Side-chain replacements in a minibinder against a bacterial cofactor biosynthesis protein

The target is a bacterial dinitrogenase iron-molybdenum cofactor biosynthesis domain-containing protein.

Target sequence: MKVCIPVQENKGLESIAYNHFGSAPFFLIYDLESEQIKVIENEDLHHAHGMCQPLKALGGEMVDAILVGGIGAGALMKLSNQGIKAYRVANETVLKNIERLKRNELAEFSMNNSCDHHDCGH

Starting binder sequence: SPVLARKKREFLVNLAYFQSRIDDNDQKAKKTKSKAEKADYEETKAIYQDLLTRMTPKSLIQLAIDEELDRLGLLPENQ

Nothing here is measured in a laboratory; every structure and every effect is a computed prediction.

The first mutant changes Tyr48 to Glu in the binder's second helix. The tyrosine rests against target Leu13 and Glu14 and hydrogen-bonds to the latter. The replacement is predicted to be very harmful, and no reliable binding arrangement emerges. Glutamate probably fails because it removes the ring and brings a negative charge near Glu14.

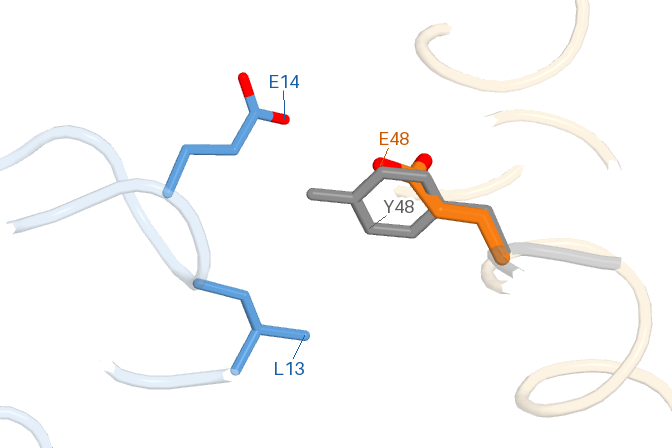
Tyr48 to Glu beside target Leu13 and Glu14, with the old side chain gray, the new one orange and target residues blue. In every panel, a dashed line is a polar contact in that particular model; only those that persist from model to model count as bonds in the text.

Asp23 to Glu lengthens a first-helix side chain that has no lasting contact with the target. This is predicted to be helpful, and Glu23 enters the parent sequence. It makes no steady contact either. Elsewhere, binder Lys58 gains a hydrogen bond to the backbone of target Glu33, while binder Phe18 and Ser59 lose contacts with target Leu13 and Ser34, respectively. The benefit may be indirect, since glutamate favors a helix more than aspartate does.

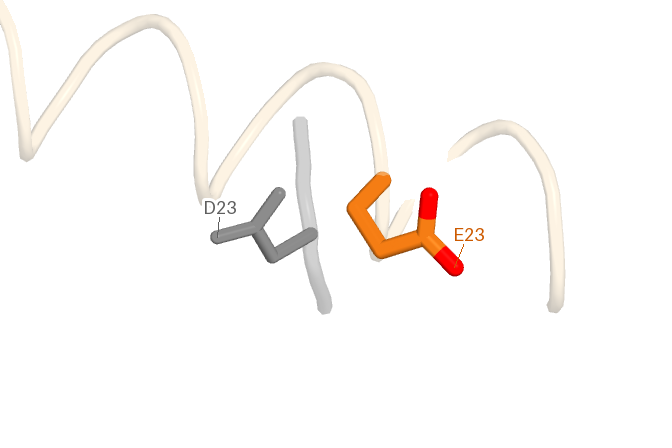
Asp23 to Glu, with no target residue near enough to draw.

Glu10 to Asp shortens a first-helix residue that now only grazes target Gln36. The predicted effect is harmful. Aspartate also grazes Gln36, but binder Asn14 moves its hydrogen bond from the backbone of target Ile37 to that of Glu35, and binder Arg54 and Met55 lose some packing. This rearrangement may account for the cost.

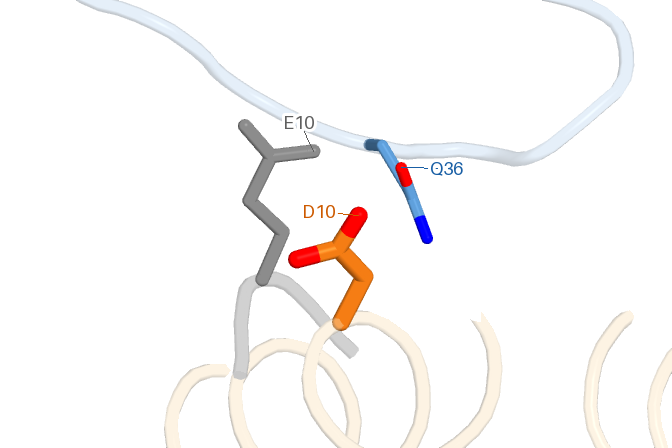
Asp10 in place of Glu10, near target Gln36.

In the second helix, Lys58 forms a salt bridge with target Glu35 besides its bond to the Glu33 backbone. Changing Lys58 to Gln is predicted to be severely harmful, leaving the binder without a dependable placement. Glutamine can donate hydrogen bonds, but this acidic stretch appears to call for a positive charge.

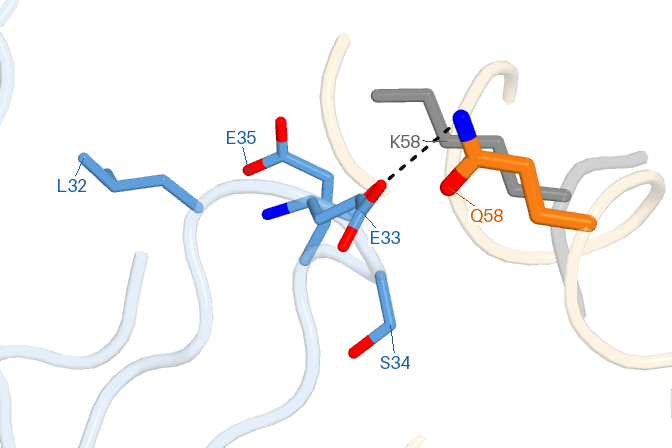
Lys58 to Gln beside target Leu32, Glu33, Ser34 and Glu35.

The next mutant takes Ile47 to Met, where the second helix lies against Leu95 and Glu99 of a target helix. The prediction is that this is harmful. Methionine keeps the Leu95 contact but not that with Glu99, and binder Lys58 loses its backbone bond. The branched isoleucine may fit this surface better than a flexible chain does.

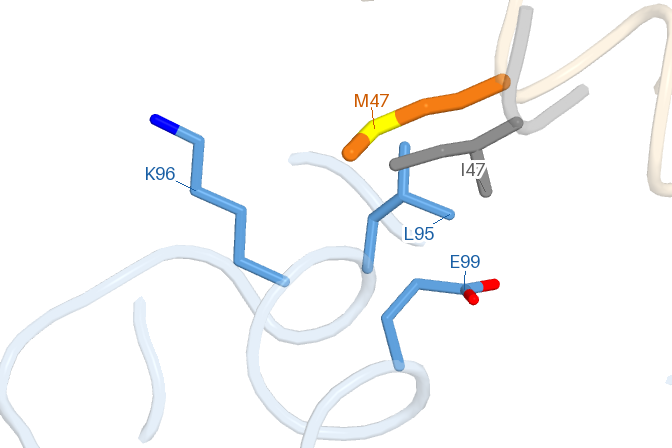
Ile47 to Met near target Leu95, Lys96 and Glu99.

Lys58 to Arg keeps the charge that pairs with target Glu35 but alters the group that bonds to the Glu33 backbone. It is predicted to be harmful, though less so than glutamine. Arginine retains the salt bridge and lies along target Ser34 and Glu35, but the backbone bond disappears, and contacts gained by binder Glu10 and Phe18 do not compensate. Charge seems to matter most here, with lysine's compact tip adding a better fit.

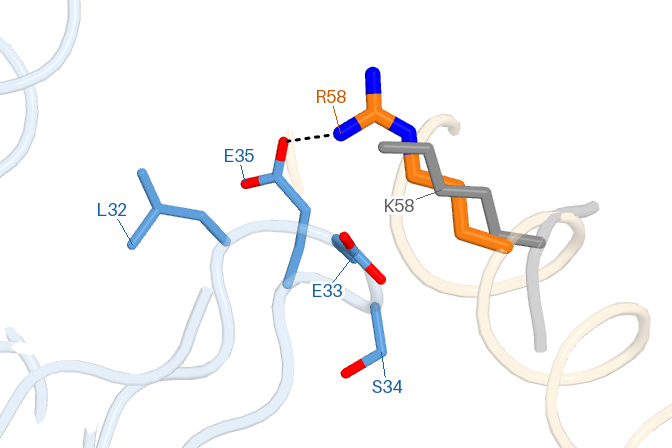
Lys58 to Arg alongside target Leu32 through Glu35.

One mutant combines Phe11 to Asp with Tyr48 to Phe. Phe11, in the first helix, just brushes target Gln36, while Tyr48 now touches target Leu13, Glu14 and Leu95 and still hydrogen-bonds to Glu14. Together the replacements are predicted to be very harmful, and no convincing complex forms. The missing hydroxyl could be responsible, as could a charge that disturbs the binder's own packing at position 11; the two cannot be separated.

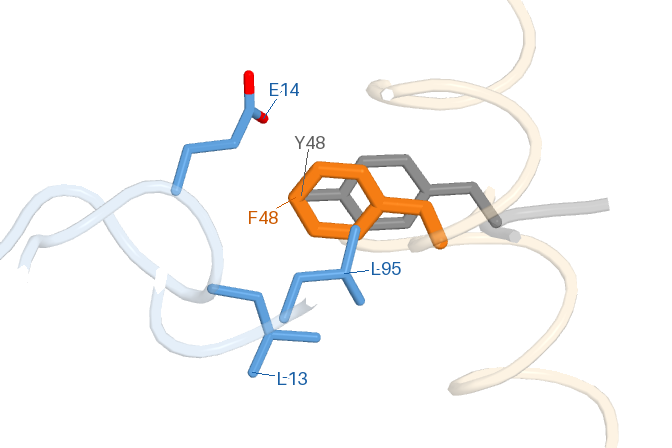
The Tyr48 to Phe replacement with target Leu13, Glu14 and Leu95.

Asn14 to Leu alters a first-helix residue that sits against Gln36 and hydrogen-bonds to the backbone of Ile37, both in a target strand. A strongly harmful effect is predicted, with the binder's position left uncertain. Leucine is similar in size but has no amide, so it probably leaves the strand's backbone without a polar partner.

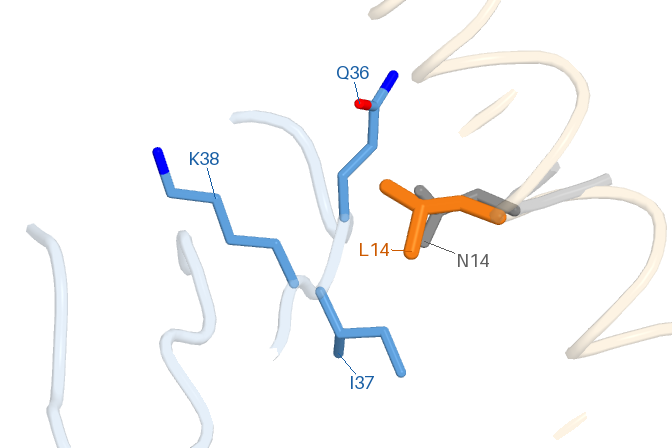
Asn14 to Leu facing target Gln36, Ile37 and Lys38.

Glu10 to Asp is next paired with Leu51 to Ile. Glu10 skims target Gln36, and Leu51, in the second helix, presses against target Tyr30 and Glu35. The pair is predicted to be helpful, and both replacements join the parent sequence. Asp10 stays near Gln36, Ile51 lightly touches target Tyr30, Glu35, Leu95 and Lys102, and binder Phe18 regains target Leu13. Because Asp10 alone is harmful in the same background, the gain points to Ile51, at least in its company. Its shape may let the neighboring side chains settle better.

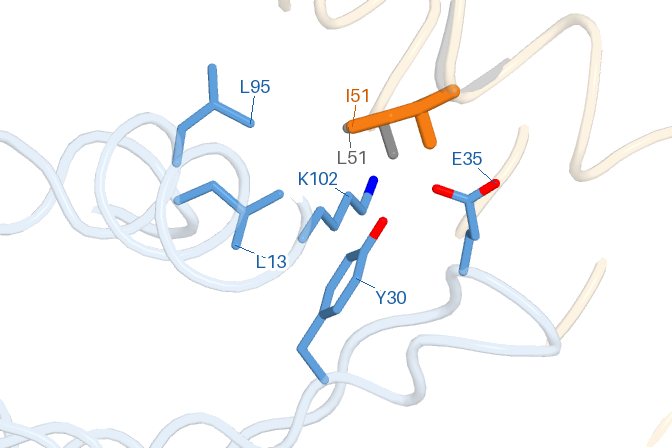
Leu51 to Ile among target Leu13, Tyr30, Glu35, Leu95 and Lys102.

Asn14 to Ile puts a branched hydrocarbon at the position that touches target Gln36 and bonds to the Ile37 backbone. This is predicted to be very harmful, and the binder finds no credible placement. As with leucine, the likely cause is the missing hydrogen bond.

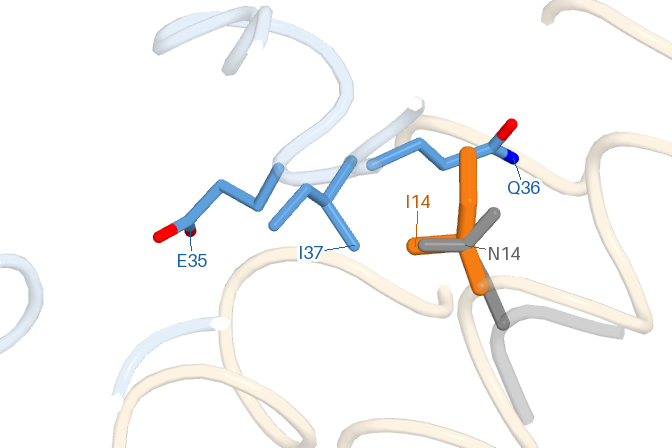
Asn14 to Ile near target Glu35, Gln36 and Ile37.

Arg21, in the first helix, makes a salt bridge with Glu14 in a target loop. The change from Arg21 to Met is predicted to be highly harmful. Methionine hardly reaches Glu14, and binder Asn14 again trades the backbone of target Ile37 for that of Glu35. The ion pair probably helps hold the helix in register, which a neutral chain cannot do.

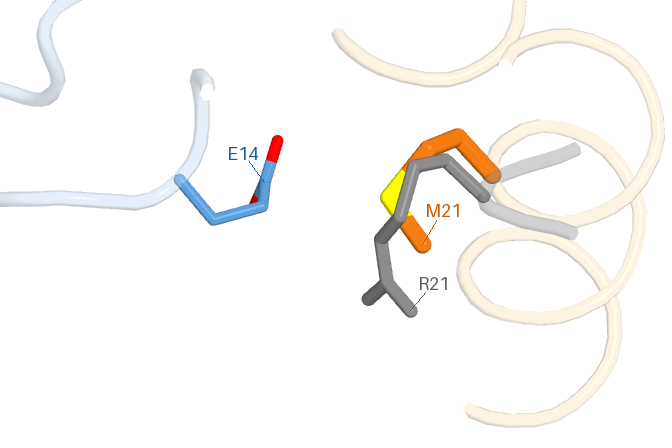
Arg21 to Met opposite target Glu14.

Leu12 to Glu places a charge at a first-helix position with no persistent target contact. The replacement is predicted to be helpful and is kept in the parent sequence. Glu12 also stays clear of the target and the interface is unchanged, so the contacts do not explain the gain.

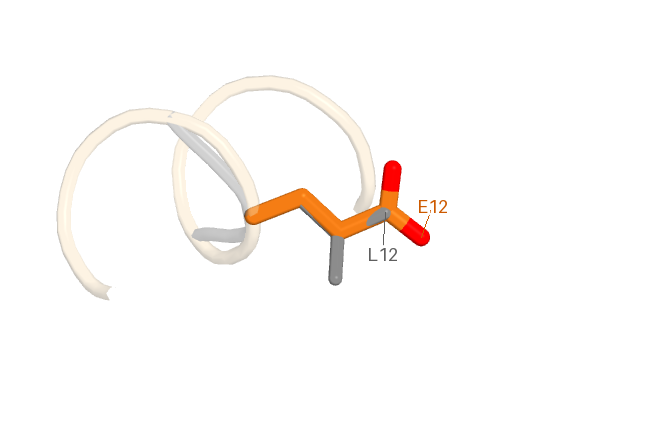
Leu12 to Glu, with no target residue close enough to show.

Phe18 to Arg exchanges a first-helix ring that leans on target Leu13 for a long, charged chain. The predicted result is very harmful. Arginine hydrogen-bonds to the backbone of target Glu35 and the binder shifts, losing the bond from its Asn14 to target Ile37 and the packing of its Arg54 and Met55 against Glu35. The new polar contact apparently comes at the expense of the original fit.

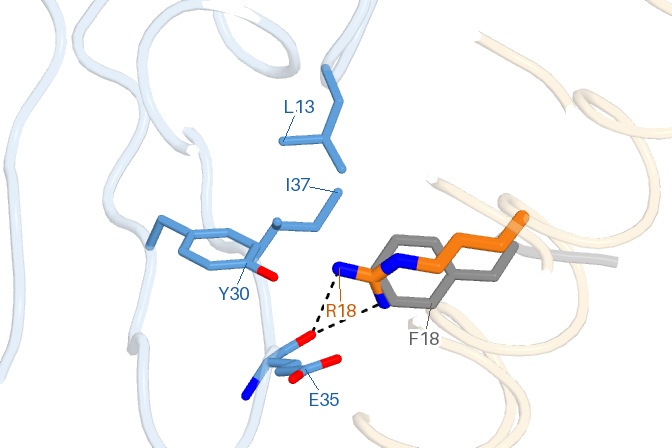
Phe18 to Arg amid target Leu13, Tyr30, Glu35 and Ile37.

Phe18 to Met offers target Leu13 a flexible nonpolar partner instead of the ring. It is predicted to be harmful, though milder than arginine. Methionine settles against target Glu35 rather than Leu13, and binder Asn14 switches its bond from Ile37 to Glu35. Nonpolar character alone seems insufficient, and the ring's shape probably matters too.

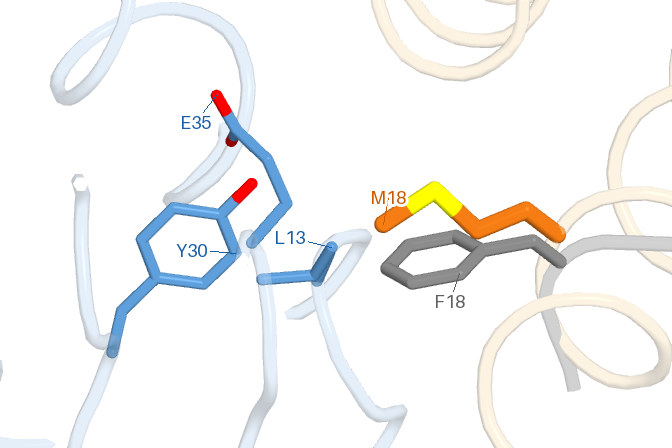
Phe18 to Met with target Leu13, Tyr30 and Glu35.

Another mutant joins Phe18 to Val with Ile51 to Phe. Phe18 contacts target Leu13, and Ile51 sits loosely by target Tyr30, Glu35, Leu95 and Lys102. The combination is predicted to be severely harmful and yields no trustworthy complex. Valine may leave a gap or the new ring may crowd the interface, but neither is tested alone.

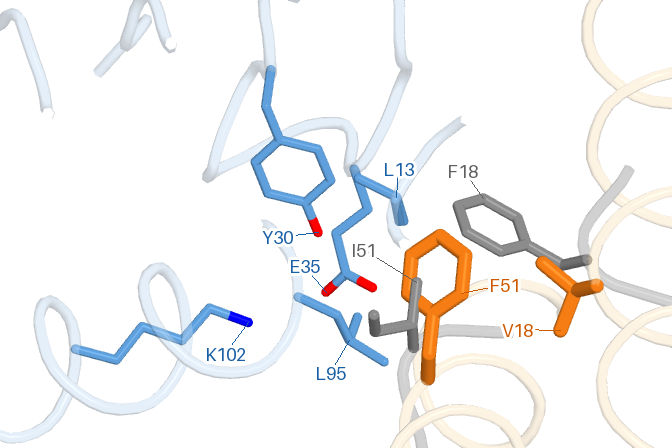
Phe18 to Val and Ile51 to Phe near target Leu13, Tyr30, Glu35, Leu95 and Lys102.

Asn14 to Ile is also combined with Asp40 to Ala. Asn14 touches target Gln36 and bonds to the Ile37 backbone, while Asp40, in the second helix, forms a salt bridge with target Lys96. The mutant is predicted to be very harmful, with no well-defined binding position. Ile14 alone has a similar effect in an earlier parent sequence, so the value of the Asp40 salt bridge remains unknown.

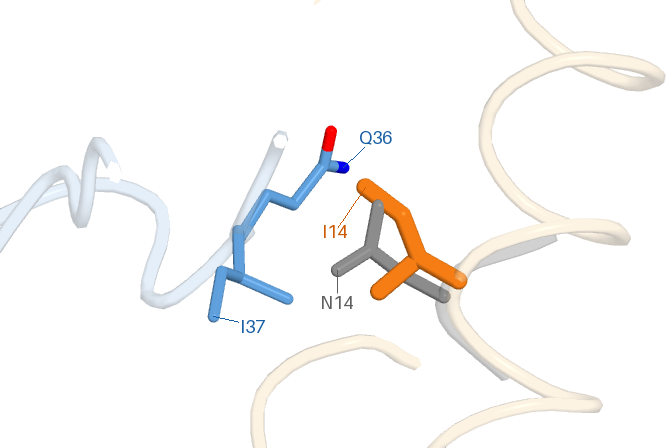
The Asn14 to Ile replacement beside target Gln36 and Ile37.

The best design carries Glu10 to Asp, Leu12 to Glu, Asp23 to Glu and Leu51 to Ile. It is predicted to bind far better than the starting design, through a confidently modelled interface.

Final binder sequence: SPVLARKKRDFEVNLAYFQSRIEDNDQKAKKTKSKAEKADYEETKAIYQDILTRMTPKSLIQLAIDEELDRLGLLPENQ

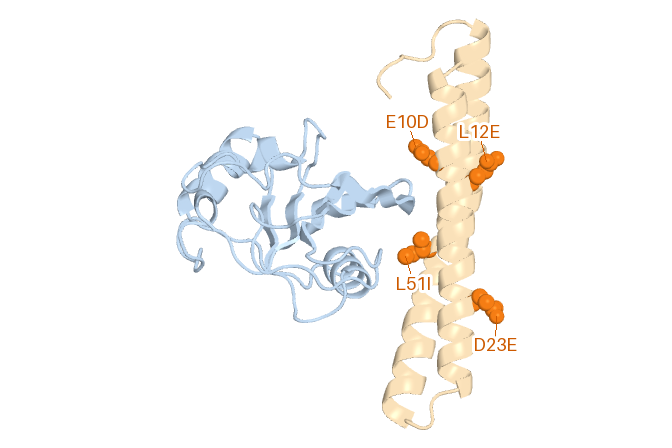
The final complex, with the target pale blue, the binder pale orange and side chains that differ from the start as orange spheres.

For this target, the predictions favor a binder with asparagine at position 14 to hydrogen-bond to the target's Ile37 backbone, arginine at 21 to pair with target Glu14, and lysine at 58 to engage both Glu35 and the Glu33 backbone. They favor aromatic rings against target Leu13, supplied by binder Phe18 and Tyr48, the latter also bonding to Glu14. Isoleucine suits binder position 47, against target Leu95, and position 51, at least alongside Asp10. Binder Tyr17, Asp40, Glu43, Arg54, Met55 and Ser59 add contacts whose individual worth is untested.

The predictions disfavor nonpolar side chains at binder position 14, loss of positive charge at 21 or 58, an acid at 48, and flexible substitutes at 18 or 47. The gains come instead from the lightly touching position 51 and from glutamates at 12 and 23, which have no steady contact with the target.